Substitutions in a minibinder against a PEP-CTERM sorting domain-containing protein

The target is a PEP-CTERM sorting domain-containing protein from a Planctomycetota bacterium.

Target sequence: MGRKSQAWIATAGLVVLLAGVQSAWATTIATFADPTIDTSPIVPLFTVSGGTITGGWTGTGLNLELADPPIPSNPTATMFNDVIFEFAPMIYVGTPTNGVVMGGQFRLYKRDNSQPGNKGAELLRIDFQQAYLTRSAVGADNIFSDNGVVFTAYGVPLDLEEETFAFSFANQKLTPPSGYTATASFTSSAVPEPATLLVLLGGLPLVMVRRR

Starting binder: GMILMLGKYKIRVLLAAFPVKGKIQVSLNAMYKDVNGNPVLLAKLVVVDTDEEAEKEMEEFVKEVIEYVKEDMKKE

This is the structural model for those sequences.
């Protein structure tokens, strides 16, 4: 339980102290992964071919760890089992291993077998205007490029900064003439908006002065 | 997530360990922009058996990223 909950053990315990290197931590919004990365058969999350990226996951076994509200100030998360991962085909320019994705939207739904497509409440939506596609990843950020990354969690667009996500690819299997399929694992991070952080810190004295 | 500052380079490092069927999937990514404005996206995904192995993979990846960026710095 404790050693399997979130990535906090691995991220919190990692300290890199080198001359000229400074580090800081950011909030993890969500993680999930293809449940078949190390199984037989492998069922990929993505197909990259012909200028498009397609895929998703509608079966069981894909589990989403999603930060609990209020985000980012709540350090806890909930595991949602058997979620549905879905997105409309995305367009990329360049090659399947060195390209730019021209925007997209990922959605994760709570499983509700009484609904069409087994799709219950939308748990997480990720919008972006541009992402980078390599042999081993697809990812986007609001740090180095304004890729327009927005996380919407529990139906609420989050007001964050430096939003970043990546899918790390594994088990890439070539599909002629130059495409591939891949399993993948999703990671994400962001930092609190500075104004939101200042309001939270400044609000504590006001609450204490005014009884809460 | 981790933010590294190495000279003028800001590097976003994404590290996650995700338990699946008694194993741990370790997702490792790093992003930065080189001096020419070109995006660099580094990635590694491994499956390990223990929390200790996952931590080791994360530490090694961070070291590899730092070395990769330092190599880029020499091209200037």
């Amino acid at each position: 339980m404790g050693r399997k909950s979130q990535a906090w053990i691995a991220t919190a315990g990692l300290v890199v102290l080198l001359a000229g290197v400074q580090s800081a931590w950011a909030t993890t919004i969500a993680t999930f992964a293809d449940p078949t990365i190390d199984t037989s058969p492998i069922v990929p999350l993505f197909t990259v071919s012909g200028g498009t990226i397609t895929g998703g996951w509608t079966g069981t076994g894909l589990n989403l760890e999603l930060a609990d509200p209020p985000i980012p100030s709540n350090p806890t998360a909930t595991m949602f089992n058997d979620v549905i991962f879905e997105f409309a085909p995305m367009i990329y320019v360049g090659t399947p291993t060195n390209g730019v994705v021209m925007g997209g939207q990922f959605r994760l739904y709570k499983r509700d077998n009484s609904q069409p497509g087994n799709k219950g409440a939308e748990l997480l939506r990720i919008d972006f205007q541009q992402a980078y596609l390599t042999r081993s990843a697809v990812g986007a950020d609001n740090i180095f490029s304004d890729n327009g990354v927005v996380f919407t969690a529990y139906g609420v667009p989050l007001d964050l900064e430096e939003e970043t996500f990546a899918f790390s690819f594994a088990n890439q299997k070539l599909t002629p003439p130059s495409g591939y399929t891949a399993t993948a694992s999703f990671t994400s991070s962001a930092v609190p908006e500075p104004a939101t952080l200042l309001v939270l810190l400044g609000g504590l004295p006001l609450v204490m002065v005014r009884r809460r | 997530g981790m933010i590294l500052m190495l000279g003028k380079y800001k590097i976003r490092v994404l590290l996650a360990a995700f338990p699946v069927k008694g194993k741990i999937q370790v997702s490792l990514n790093a992003m930065y922009k080189d001096v020419n404005g070109n995006p660099v996206l580094l990635a590694k995904l491994v499956v390990v058996d223990t929390d200790e192995e996952a931590e080791k993979e994360m530490e090694e990846f961070v070291k590899e990223v730092i070395e990769y960026v330092k190599e880029d710095m020499k091209k200037e």

All structures and binding changes described here are a model's predictions, not experimental observations.

1. L41V is predicted to be neutral, so the starting design remains the template. Leu41, on the binder's fourth strand, lies against target Thr134, Ala137 and Val138, while the shorter valine reaches only Thr134. New contacts from the binder's helix to target Trp8 may offset the loss.

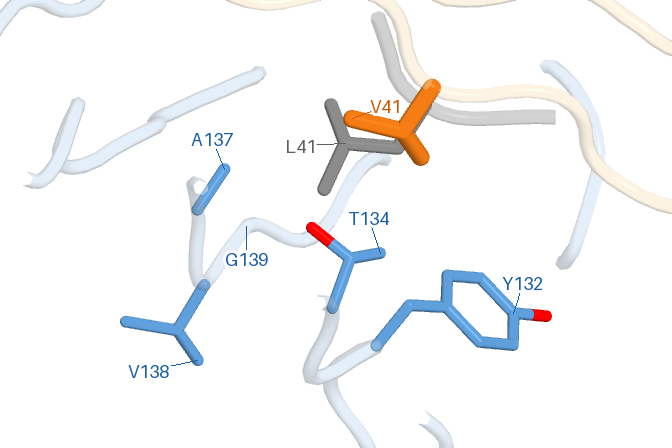
L41V beside target Thr134, Ala137 and Val138, with the old side chain gray, the new one orange and target residues blue. These views use one predicted model apiece and draw its polar contacts as dashes; a bond that most other predictions lack is treated as absent in the text.

2. M5Q/A43G comes out ahead in the prediction and becomes the template. On the first strand, Gln5 keeps methionine's backbone pairing with target Gln22. On the fourth, Gly43 replaces alanine's packing against target Ser136 with a backbone hydrogen bond. Removing the methyl group may let the backbone approach more closely, though neither substitution is tested alone.

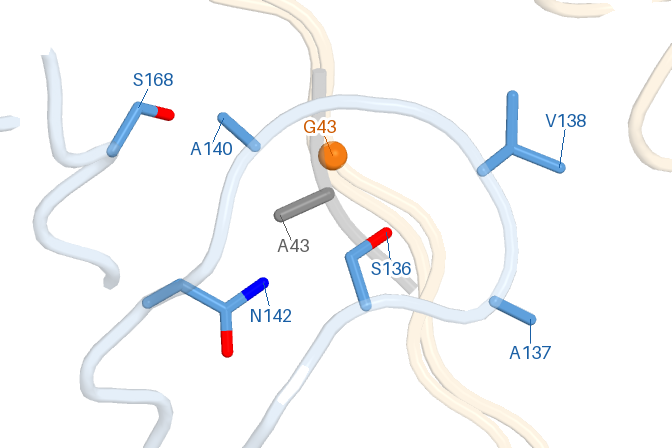
A43G with target Ser136, Ala137 and Val138.

3. K10R leaves predicted binding about the same and is not kept. Either positive side chain on the second strand forms a salt bridge with target Glu162. Arginine adds contact with target Phe144, but binder Gly1 loses its backbone pairing with target Ala26.

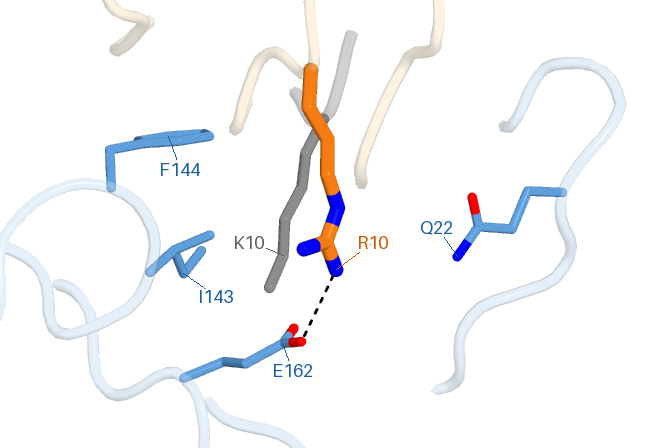
K10R with target Phe144 and Glu162.

4. F18L/G43L is a far poorer predicted binder and is dropped. The template's Phe18, on the second strand, rests against target Thr31, Phe32, Ala33, Asn63 and Met79. The variant cannot be placed reliably, so its contacts are unknown. Leucine may crowd the backbone approach at 43, but the change at 18 could also contribute.

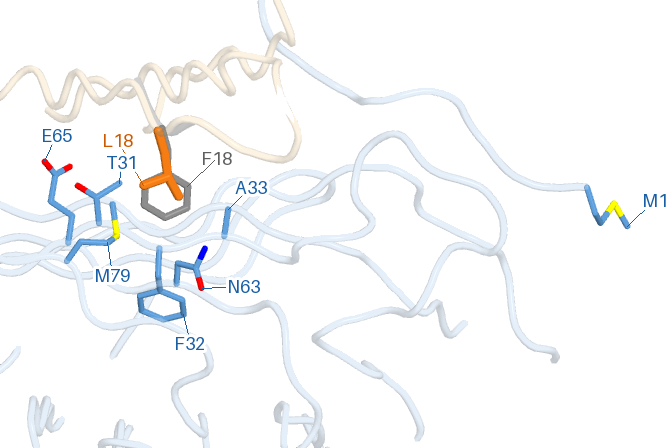
F18L with target Thr31, Phe32, Ala33, Asn63 and Met79.

5. L41M makes little predicted difference, and the template stands. The flexible methionine keeps leucine's contacts with target Tyr132 and Thr134 and extends to Ala137, Val138 and Gly139. Meanwhile, binder Ser27 and Asn29 lose their hydrogen bonds to target Ser168, perhaps cancelling the extra packing.

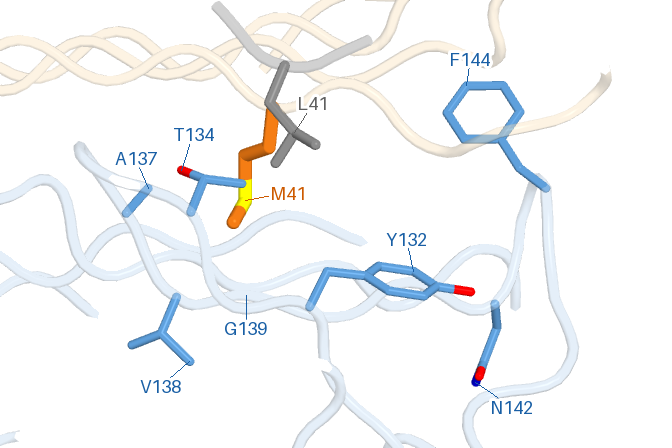
L41M with target Tyr132, Thr134, Ala137, Val138 and Gly139.

6. Q5I/A17M finishes level in the prediction and is set aside. Ile5 gives up the backbone pairing with target Gln22 and only grazes Val21. Neither alanine nor methionine at 17 holds a lasting contact. A new hydrogen bond from binder Gln25 to target Ser185 may compensate.

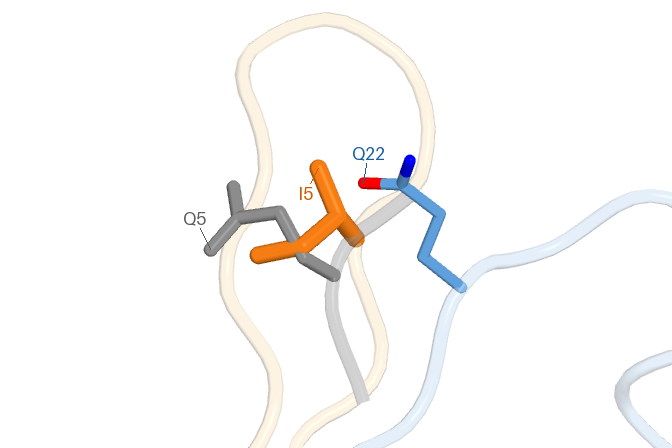
Q5I with target Gln22.

7. With N29S/L41K, the modelled interface deteriorates sharply, and both are discarded. Ser29, on the third strand, keeps the hydrogen bond to target Ser168 but loses asparagine's contact with Ala166. Lys41 leaves target Tyr132 and Thr134 for Asn142 and Phe144, and its backbone bonds to Ser136. A charge may be unwelcome where three nonpolar side chains are tolerated, although the two effects cannot be separated.

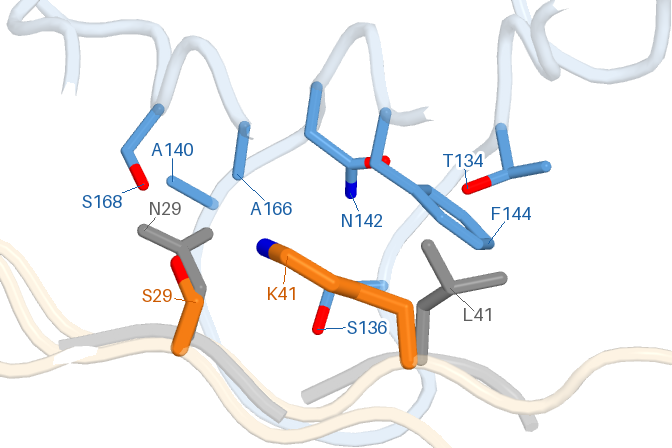
L41K and N29S with target Thr134, Ser136, Asn142, Phe144, Ala166 and Ser168.

8. R12Y/F18G comes out behind in the prediction and is not carried forward. On the second strand, Tyr12 exchanges arginine's salt bridge to target Glu162 for hydrogen bonds to the same residue. Gly18, having no side chain, abandons the whole patch around target Thr31 and Ala33. That emptied site is a plausible cause, but either substitution could be responsible.

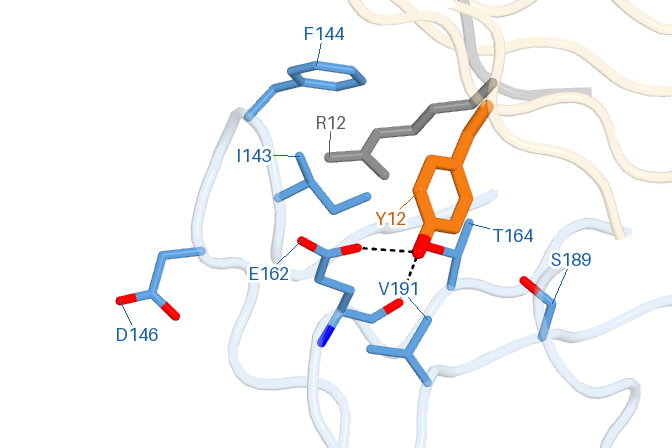
R12Y with target Ile143, Phe144, Glu162 and Thr164.

9. R12N/Y68K is a better predicted binder and takes over as the template. Asn12 loses the salt bridge to target Glu162, but hydrogen-bonds to Thr164 and sits against Ile143 and Phe144. A short amide apparently fits here, and the salt bridge looks dispensable. Helix position 68 stays clear of the target as tyrosine or lysine, so any contribution from it is probably indirect.

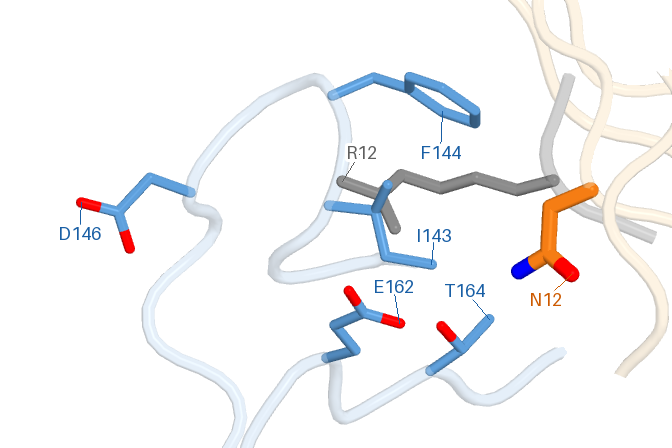
R12N with target Ile143, Phe144, Glu162 and Thr164.

10. G43E/L45Y is predicted to be strongly deleterious, leaving the template unchanged. Leu45, on the fourth strand, normally nestles among target Ile37, Ser168, Phe169, Ala170, Ala184 and Ser185. No dependable binding mode emerges for the variant. Tyrosine may overfill that largely nonpolar site, glutamate may obstruct the approach to target Ser136, or both.

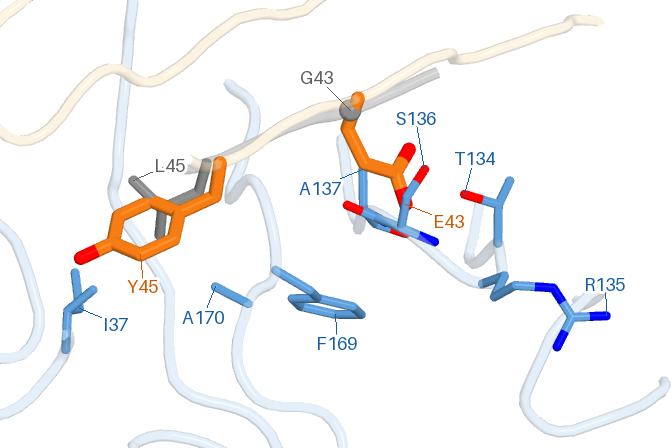
L45Y and G43E laid onto the earlier design's pose, with target Ile37, Ser136, Phe169 and Ala170.

11. P39V has no clear effect on predicted binding and is not adopted. Valine leans on target Tyr132 just as proline does, suggesting that this fourth-strand position does not need the proline ring.

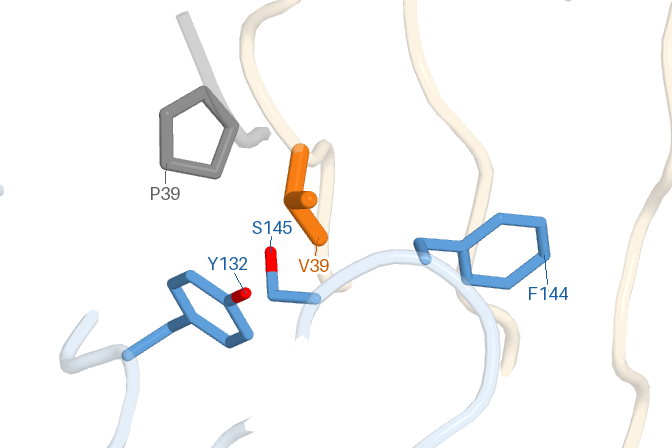
P39V with target Tyr132.

12. M31Y is a poorer predicted binder, so methionine stays on the third strand. Tyrosine keeps the contacts with target Gly139, Ala140, Asp141, Phe144 and Thr164, and adds hydrogen bonds to the backbone of Ala140 and Phe165. The contacts do not explain the decline. Possibly a rigid ring fits less comfortably than a flexible chain.

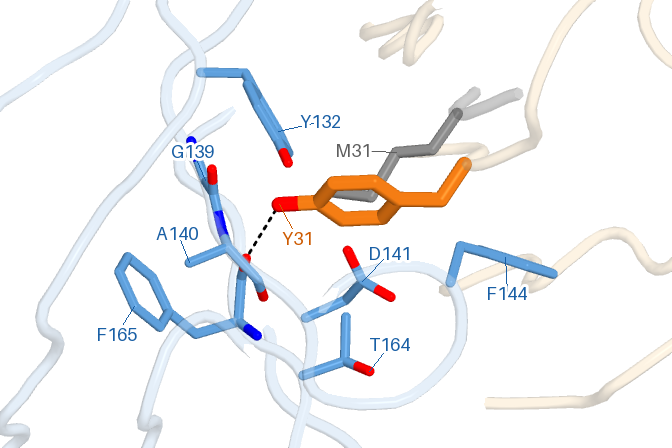
M31Y with target Gly139, Ala140, Asp141, Phe144, Thr164 and Phe165.

13. D51E is predicted to be beneficial and joins the template. Neither acid makes a persistent target contact from this helix position at this step. The binder shifts on the target and its Met31 loses touch with target Phe144, so the contacts offer no clear reason for the gain.

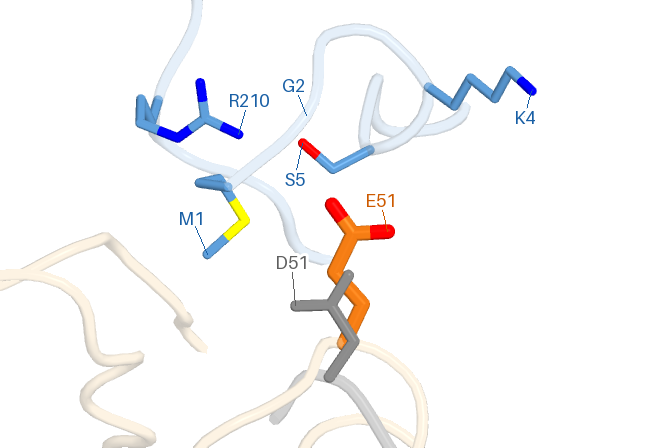
D51E with target Lys4 and Ser5.

14. G43Y/V62I falls far behind in the prediction and is rejected. Val62, in the helix, has no regular target contact in the template, and the variant yields no trustworthy complex. Since valine to isoleucine is a mild change, suspicion falls on the ring at 43. Leucine, glutamate and tyrosine there all accompany large predicted losses, though always with a second substitution.

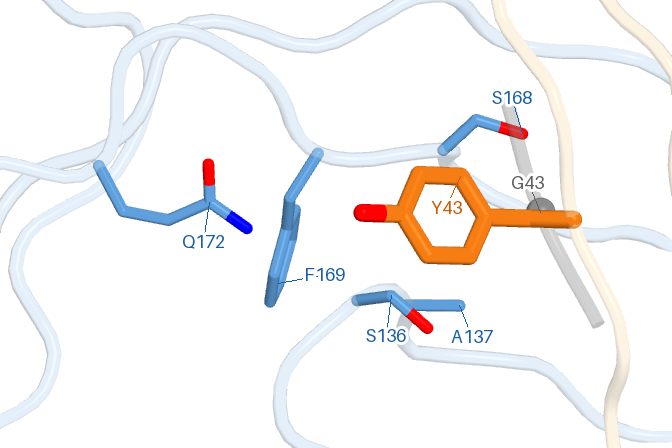
G43Y with target Ser136, Ala137, Ser168 and Phe169.

15. A16L/K23V is neutral in the prediction, and the template is retained. On the second strand, Ala16 only brushes target Thr187, whereas leucine settles against both Thr187 and Thr31. On the third, Val23 forfeits lysine's salt bridge to target Asp38. The added packing and the lost charge pair may roughly balance.

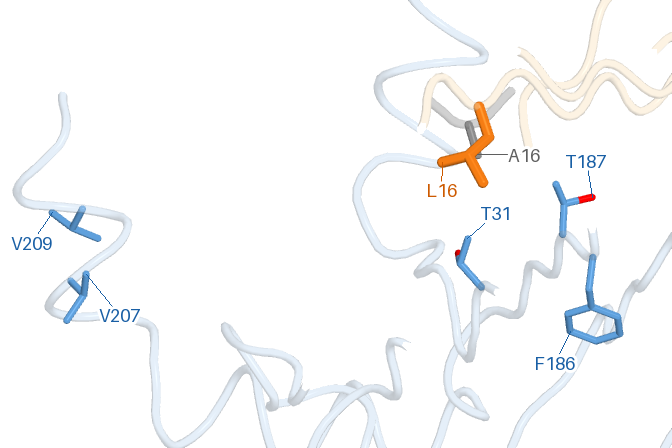
A16L with target Thr31 and Thr187.

16. With F18N, the modelled interface improves, giving a new template. By now Phe18 touches only target Thr31 and Ala33. Asparagine keeps the Ala33 contact and hydrogen-bonds to Thr31, whose hydroxyl makes it a natural partner for an amide. The binder also shifts, and its Gly1 and Ile3 gain backbone pairing with target Ala26 and Ala24, which may supply part of the benefit.

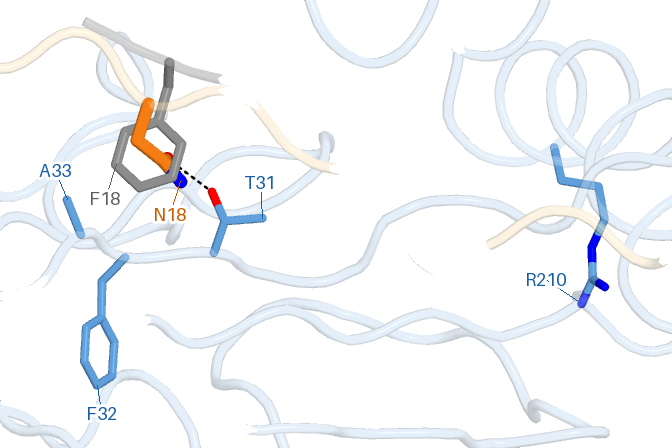
F18N with target Thr31, Phe32 and Ala33.

17. P39D leaves predicted binding essentially unchanged and is not taken up. Aspartate stays against target Tyr132 and hydrogen-bonds to it and to Ser145, while binder Pro19 and Glu55 lose contact with target Lys4 and Trp8, respectively. The new bonds may do little more than repay the cost of taking a carboxylate out of water.

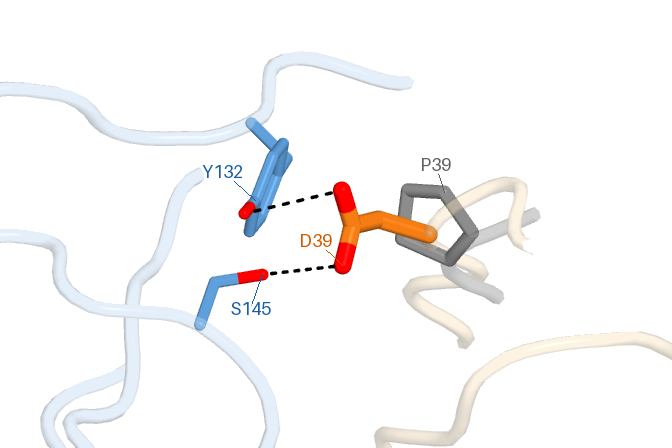
P39D with target Tyr132 and Ser145.

The best design is the template from step 16, carrying M5Q/R12N/F18N/A43G/D51E/Y68K. It is a far better predicted binder than the start, and its interface is modelled with confidence.

Final binder: GMILQLGKYKINVLLAANPVKGKIQVSLNAMYKDVNGNPVLLGKLVVVDTEEEAEKEMEEFVKEVIEKVKEDMKKE

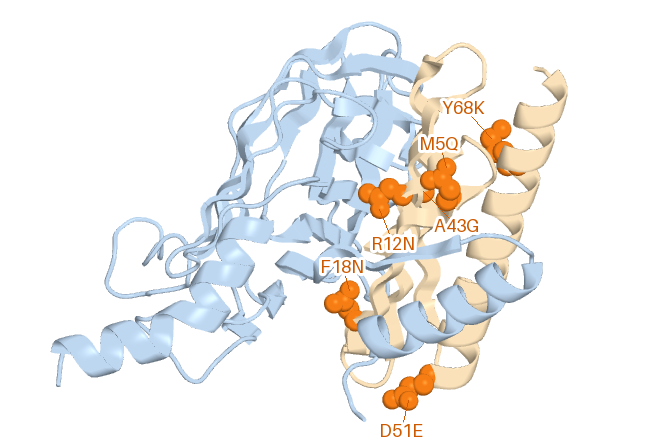
The final complex, with the target pale blue, the binder pale orange and side chains that differ from the start as orange spheres.

The predictions favor a binder whose first strand pairs, backbone to backbone, with target Gln22, Ala24 and Ala26, while the other strands supply nonpolar packing. Binder Met31 lies by target Gly139 and Phe144, Leu41 by Tyr132 and Thr134, and Leu45 between Ile37 and Ala170. Valine or methionine also serves at 41, and position 39 accepts varied chemistry.

Short amides suit the polar sites, with binder Asn12 bonding to target Thr164, Asn18 to Thr31 and Asn29 to Ser168. Glycine is favored at 43, where the backbone meets target Ser136. On the helix, glutamate is preferred to aspartate at 51, and in the final model it forms a salt bridge with target Lys4 and touches Trp8.

The predictions argue against tyrosine at 31 and bulky side chains at 43. Tyrosine at 12 or 45, glycine or leucine at 18, serine at 29 and lysine at 41 also call for caution, although these, like the bulky residues at 43, are only tested in pairs. Extra contacts or hydrogen bonds do not by themselves make a better predicted binder.